Scientist: How does a small helical protein cover a greasy patch while accommodating the charges around its rim? That is the problem at this site on a VapC toxin family PIN domain ribonuclease from Actinomycetota.

The target is: MKAVVDASVAVSLMLNPSLRAISAQLAGYDSLHAPGHFDVECTSAFRKAMLRGSLTFEQFGRLALAVPLFPVRRHLIGDLVPRMVEISRNSTMYDAAYIALAEGLSADLISSDQRLRSVPGLRCRVLQLPANQT

The starting minibinder is: SKKIRIIYRKIYFELFIYLLEIIEELGYLENNPPKDEEELEEYKEKKKQALKYEEAIVEILKKLQ

Predicted starting complex, target first:
């Protein structure tokens, strides 16, 4: 089984790598995937944390430089645009790209945003990891 | 083969998790500067470890191309 990893899940793991439930469940997939804007979303989240004082500039820099090393295959999304338009009434275009990629790969979509389960006409399973964080 | 690529992806994931743990620890050490020679050597060793894991990840990525 393949998985598409939402940036929020990756950011959560990168900020707290001891979250063994997330890492163990991701390790169970044959391959991990994301749209190309995944990298910008992750680095943007770390920059926001730095601006709020949750990270120093040095911590932000190390985390941002690690994003390209995150073990996902990055995909161009141009071929997904027709499907993204079909679901656009009920999602952002950022989220629509994740959904369309997961459908095209026959992959699970791993996301902490349960609102994605409510998008009508989804052709992929949306999973939240972990179900209970400690 | 496909089985070998799955093995390399799992190694890649494990190496990346170890790298993240080192990065977290470096952040802590940088916010709590070394007080003595022993703590300074720990910091230097963690920086060397981060470089080793980064290099190992890059080598695995070459095999997955």
């Amino acid at each position: 089984m393949k998985a598409v990893v939402d940036a929020s899940v990756a950011v959560s793991l990168m900020l707290n790598p001891s979250l063994r439930a997330i890492s163990a469940q991701l390790a169970g997939y044959d391959s991990l995937h994301a749209p190309g804007h995944f990298d910008v979303e992750c680095t943007s989240a770390f920059r926001k944390a730095m601006l709020r004082g949750s990270l120093t500039f040095e911590q932000f820099g190390r985390l941002a430089l690690a994003v390209p090393l995150f073990p996902v295959r990055r995909h161009l999304i141009g071929d997904l645009v027709p499907r993204m338009v079909e679901i656009s009434r009920n999602s952002t275009m950022y989220d629509a790209a994740y959904i369309a990629l997961a459908e095209g790969l026959s992959a699970d979509l791993i996301s902490s945003d349960q609102r994605l389960r409510s998008v009508p006409g989804l052709r992929c399973r949306v999973l939240q990891l972990p179900a209970n964080q400690t | 083969s496909k089985k070998i690529r799955i093995i390399y992806r799992k190694i890649y994931f494990e190496l990346f998790i170890y790298l993240l743990e080192i990065i977290e620890e470096l952040g802590y050490l940088e916010n709590n500067p070394p007080k003595d020679e022993e703590e300074l050597e720990e910091y230097k060793e963690k920086k060397k470890q981060a470089l080793k894991y980064e290099e190992a990840i890059v080598e695995i990525l070459k095999k997955l191309q």

Colleague: The structures and binding effects here may be plausible, but all are computed rather than measured.

Scientist: Take the binder swaps F16L and E21K. Phe16 lies against target Met14, Ala66, Leu69, Phe70 and Pro71, and Glu21 against target Pro17. What happens?

Colleague: The variant is predicted to bind far worse than the start, with no reliable placement on the target. Leucine may fill the ring's space poorly, though the charge reversal could also matter.

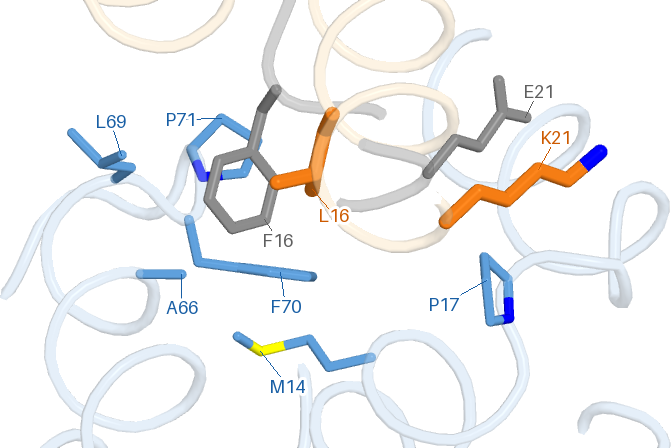
F16L and E21K near target Met14, Pro17 and Phe70, with old side chains gray, new ones orange and target residues blue. Only one of the repeated predictions is pictured each time, with dashes for its possible hydrogen bonds; the text goes by what most predictions agree on, which may be fewer bonds.

Scientist: What about F16L with F13M? Binder Phe13 touches target Ser23, Leu26, Ala27, Leu32 and Pro71.

Colleague: That comes out far behind in the prediction, again without a convincing bound arrangement. Suspicion falls on the shared F16L.

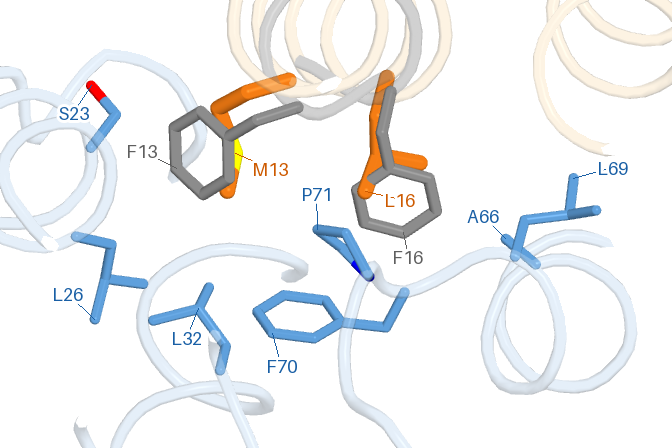
F13M and F16L near target Leu26, Leu32, Phe70 and Pro71.

Scientist: And F16H with R9A? Binder Arg9 rests on target Ser31, near the like charge of target Arg73.

Colleague: It underperforms heavily in silico, and its docking is uncertain. Any relief from repulsion is probably outweighed by putting polar histidine among nonpolar side chains.

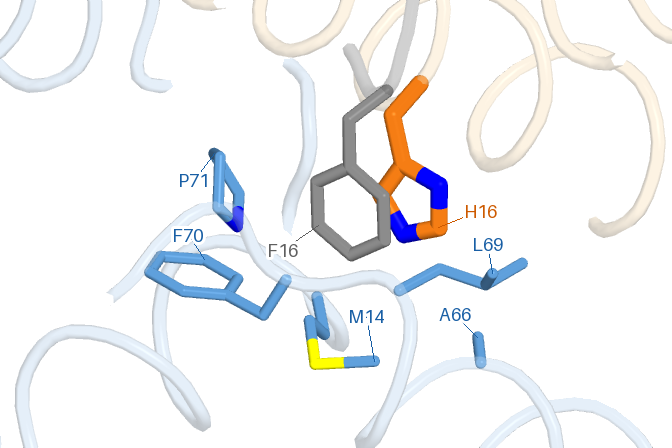
F16H near target Met14, Leu69 and Phe70.

Scientist: Suppose F13L comes with L20F, where binder Leu20 meets target Met14 and Pro17?

Colleague: The prediction is about level, so the start stays. Binder Leu13 loses target Ser23 and Leu32, while binder Phe20 adds target Leu63 and Ala66. Losses and gains may cancel.

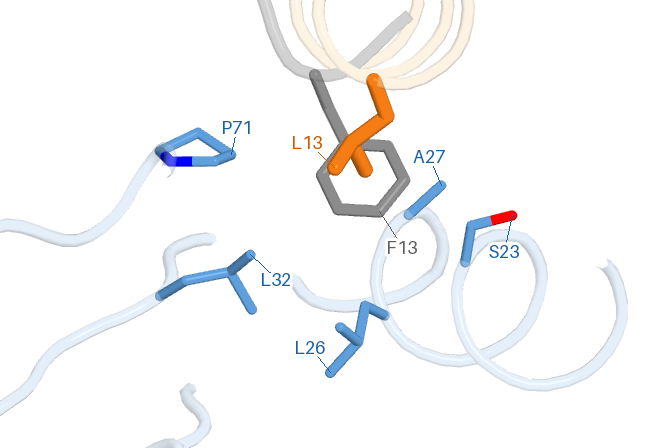
F13L near target Leu26, Ala27 and Pro71.

Scientist: How about F13V with E30F? Binder Glu30 forms a salt bridge with target Arg62.

Colleague: Predicted binding is much worse, and no clear complex emerges. Valine is short and a poor helix former, and phenylalanine cannot make the bridge, so either could contribute.

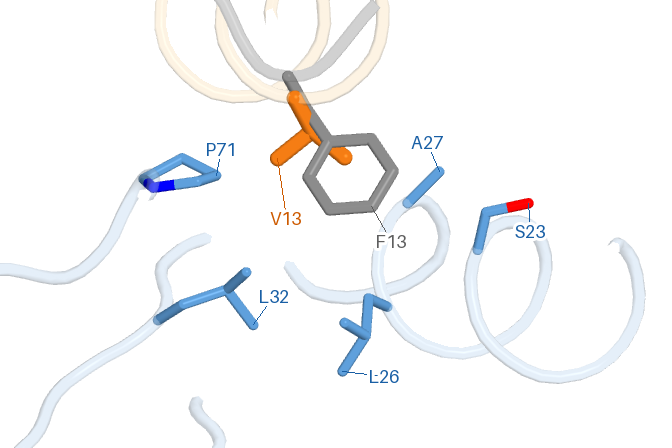
F13V near target Ser23, Leu26 and Leu32.

Scientist: Consider Y12F and I17V. Binder Tyr12 hydrogen-bonds to the backbone of target Leu69 and Phe70 and leans on Leu69 and Pro71. Binder Ile17 touches target Leu13 and Ser23.

Colleague: This variant underperforms in silico. Phe12 keeps the packing without the hydrogen bonds, and Val17 shifts to target Pro17 and Arg20. The cost cannot be assigned to one swap.

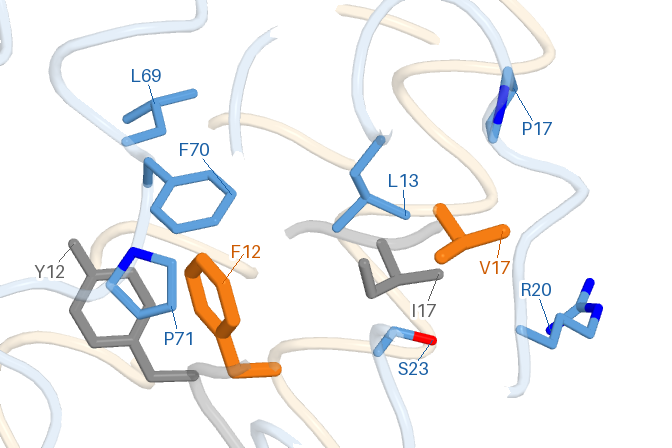
Y12F and I17V near target Pro17, Arg20, Leu69 and Pro71.

Scientist: What if F13Y and E30M replace the binder's Phe13 ring and bridging glutamate?

Colleague: The pair falls far behind in the prediction, with no trustworthy geometry. Burying a hydroxyl may be costly, as may losing the bridge.

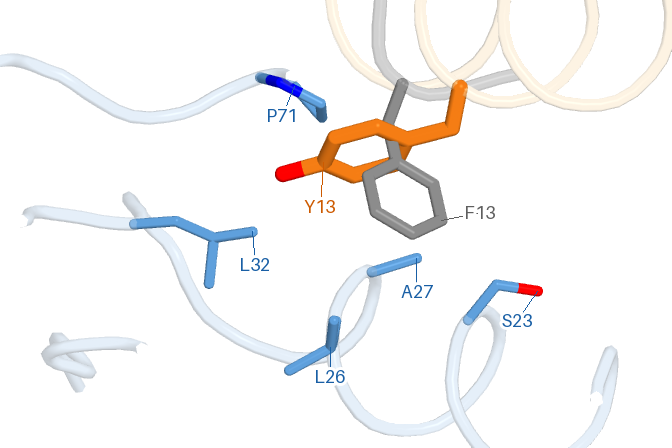
F13Y near target Leu26, Ala27 and Leu32.

Scientist: And I23R with E54P? Binder Ile23 sits against target Arg62 and Leu63, while Glu54, on the binder's second helix, grazes target Leu69.

Colleague: It is predicted to bind about as well, and neither swap is kept. Arg23 loses Leu63 but hydrogen-bonds to the Arg62 backbone, perhaps an even trade. Pro54 makes no lasting contact.

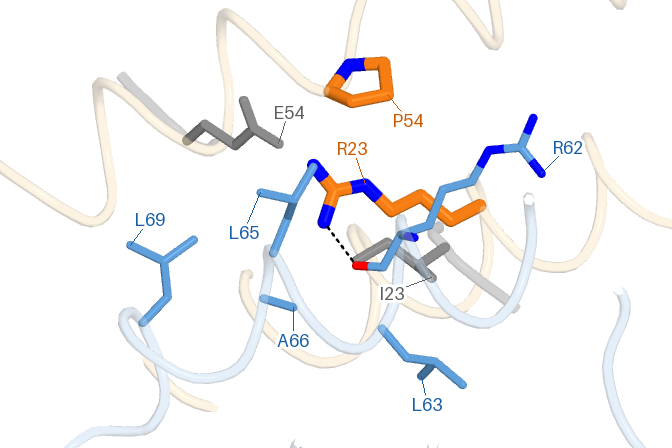
I23R and E54P near target Arg62, Leu63 and Leu69.

Scientist: What of L19G and L20R? Binder Leu19 only brushes target Leu69, whereas Leu20 covers target Met14 and Pro17.

Colleague: They underperform by a wide margin in silico, leaving the placement unresolved. Arginine probably suits that nonpolar spot poorly, and glycine may loosen the helix.

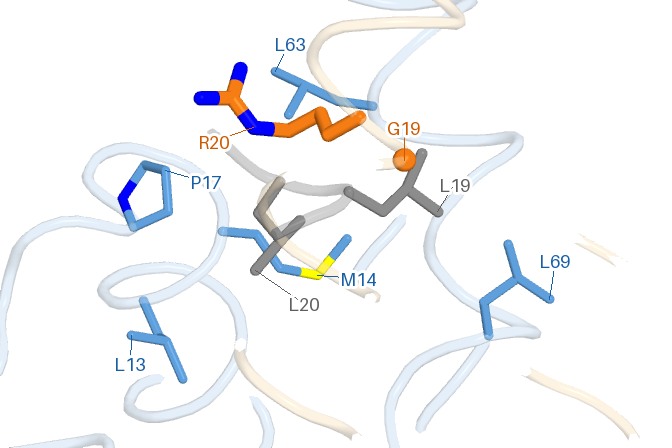
L20R and L19G near target Met14, Pro17 and Leu69.

Scientist: How does F16K fare with G27D? One replaces the ring beside target Phe70, the other a glycine that hardly reaches target Gln59.

Colleague: The variant is predicted to bind far worse and has no dependable docking. Burying lysine's charge is a likely cause, although G27D is not tested alone.

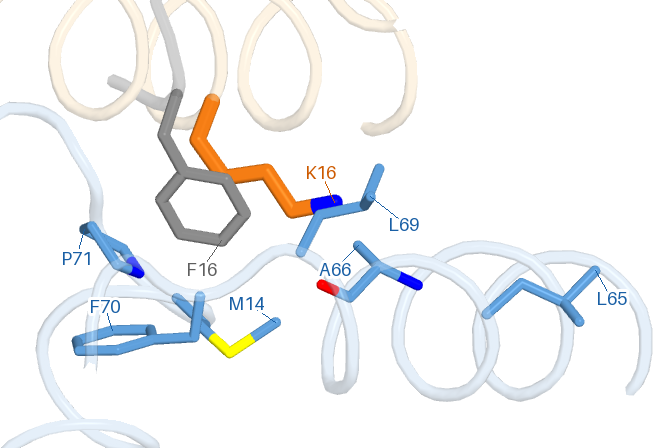
F16K, laid onto the earlier design's pose, near target Met14, Leu69 and Phe70.

Scientist: And F16L with E24D, where binder Glu24 touches target Pro17?

Colleague: It comes out far behind in the prediction, its position unsettled. F16L has now fared badly with three different partners, which suggests that the Phe16 ring matters.

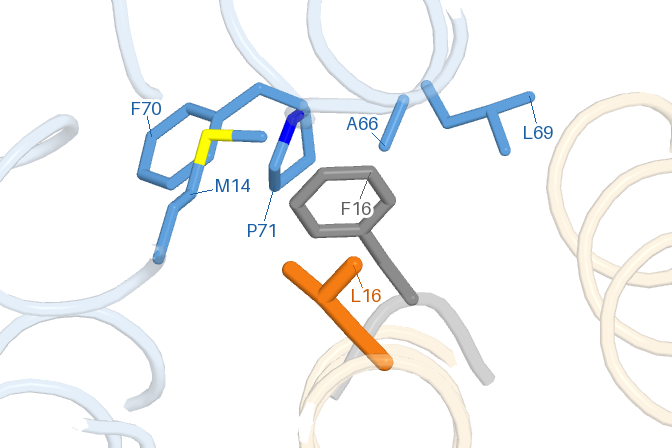
F16L near target Met14, Ala66 and Phe70.

Scientist: What about Y12H and L20I, changing the binder's backbone-bonding tyrosine and its leucine on target Met14 and Pro17?

Colleague: This outperforms the start in silico and becomes the best design so far, carrying both swaps forward. His12 touches only target Pro71, so the tyrosine's hydrogen bonds appear dispensable, and Ile20 keeps leucine's partners. Elsewhere, binder Glu21 gains a salt bridge to target Arg20, binder Phe13 reaches target Phe70, and binder Val58 replaces Ile57 against target Leu69. A subtle reseating may help, but the swapped residues' own contacts do not explain the gain.

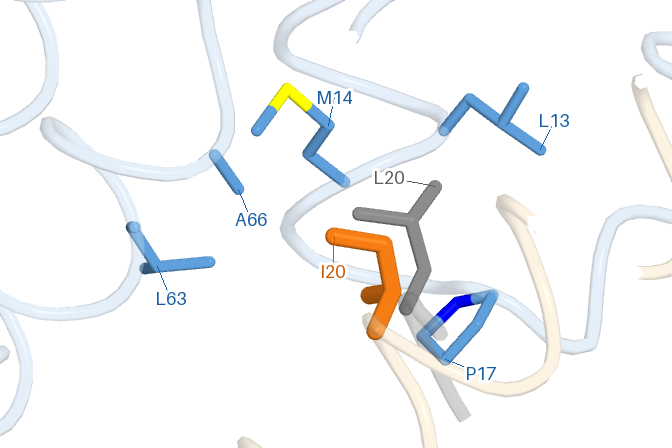
L20I near target Met14 and Pro17.

Scientist: From there, what do E30K and L61W do? Binder Glu30 bridges to target Arg62, and Leu61, on the binder's second helix, rests on target Leu69.

Colleague: They are predicted to bind much worse than the best design so far. Lys30 loses the bridge and lies against target Glu58, Trp61 moves to target Pro71, and binder Leu26 leaves Arg62. Charge repulsion is a plausible cause, though tryptophan's bulk may contribute.

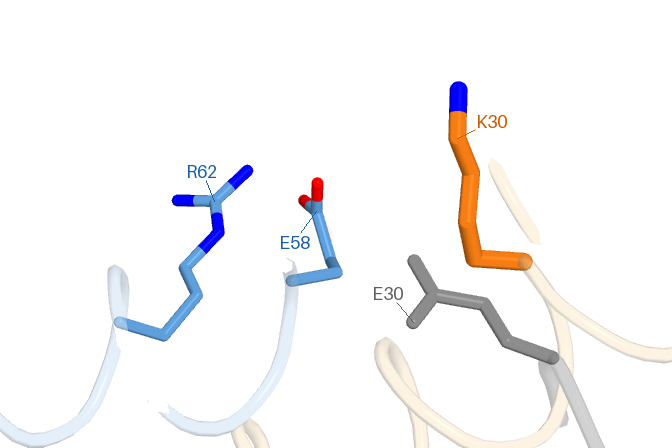
E30K near target Glu58 and Arg62.

Scientist: And R9L with Q65L? Binder Arg9 now touches target Ala27, while the binder's terminal Gln65 contacts target Leu69 and hydrogen-bonds to the Pro68 backbone.

Colleague: The prediction is essentially unchanged, so neither is adopted. Leu9 adds target Leu32 and Pro71, while Leu65 keeps Leu69 but loses the hydrogen bond, possibly offsetting that packing.

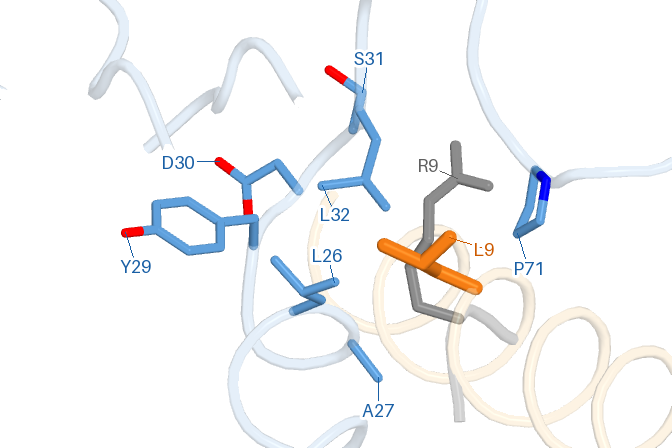
R9L near target Ala27, Leu32 and Pro71.

Scientist: How about I6K with F13M? Binder Ile6 skims target Ala27, and Phe13 occupies the patch around target Leu26 and Pro71.

Colleague: This variant comes out ahead in the prediction, and both swaps join the best design so far. Lys6 forms a salt bridge with target Asp30 and a hydrogen bond to the target's Gly28 backbone. Met13 retains target Ser23, Leu26, Ala27 and Pro71 but loses Leu32 and Phe70. The new polar contacts may supply the gain, though neither swap is isolated. Methionine's acceptance here also points toward F16L as the trouble in their earlier pairing.

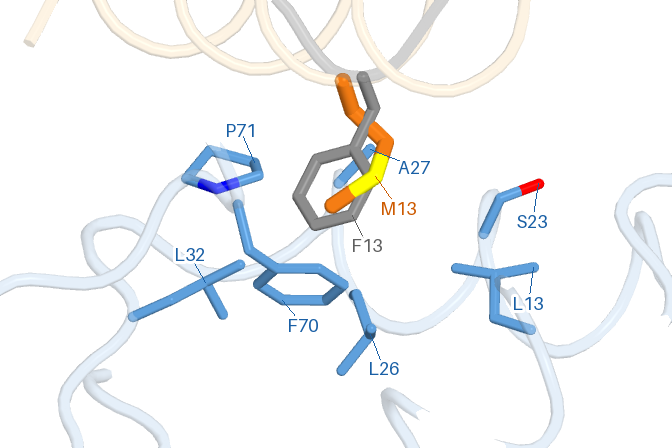
F13M near target Ser23, Leu26, Ala27 and Pro71.

Scientist: What happens with L26A and N31E? Binder Leu26 lies against target Arg62, and Asn31 is only just in reach of target Thr56 and Gln59.

Colleague: The pair underperforms the best design so far in silico. Ala26 scarcely meets Arg62, while Glu31 remains peripheral, so lost packing seems the likelier reason.

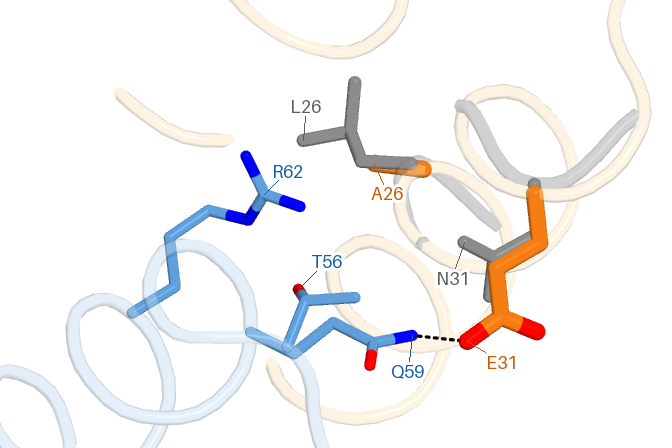
N31E and L26A near target Thr56, Gln59 and Arg62.

Scientist: Which design is best overall?

Colleague: The one carrying I6K, Y12H, F13M and L20I. It is predicted to bind far better than the start, with a confidently modelled interface.

Its sequence is: SKKIRKIYRKIHMELFIYLIEIIEELGYLENNPPKDEEELEEYKEKKKQALKYEEAIVEILKKLQ

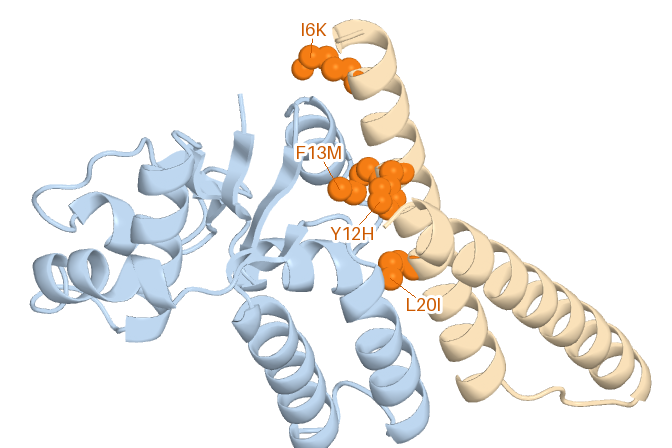
The whole final complex, with the target pale blue, the binder pale orange and side chains that differ from the start as orange spheres.

Scientist: So what does this target want from a binder?

Colleague: The predictions favor a nonpolar face on the binder's first helix, centered on Phe16 and flanked by Met13, Ile17 and Ile20, with His12 alongside. Position 13 also accommodates phenylalanine or leucine, as does position 20. At the rim they favor complementary charges: binder Lys6, Glu21 and Glu30 opposite target Asp30, Arg20 and Arg62, respectively. Binder Leu26 also supports target Arg62, while binder Val58, Leu61 and Gln65 cover target Leu69.

Because the swaps come in pairs, individual warnings are inferences. Still, the predictions argue against replacing the binder's Phe16, putting valine or tyrosine at 13, charging position 20, trimming Leu26 or giving up the acid at 30.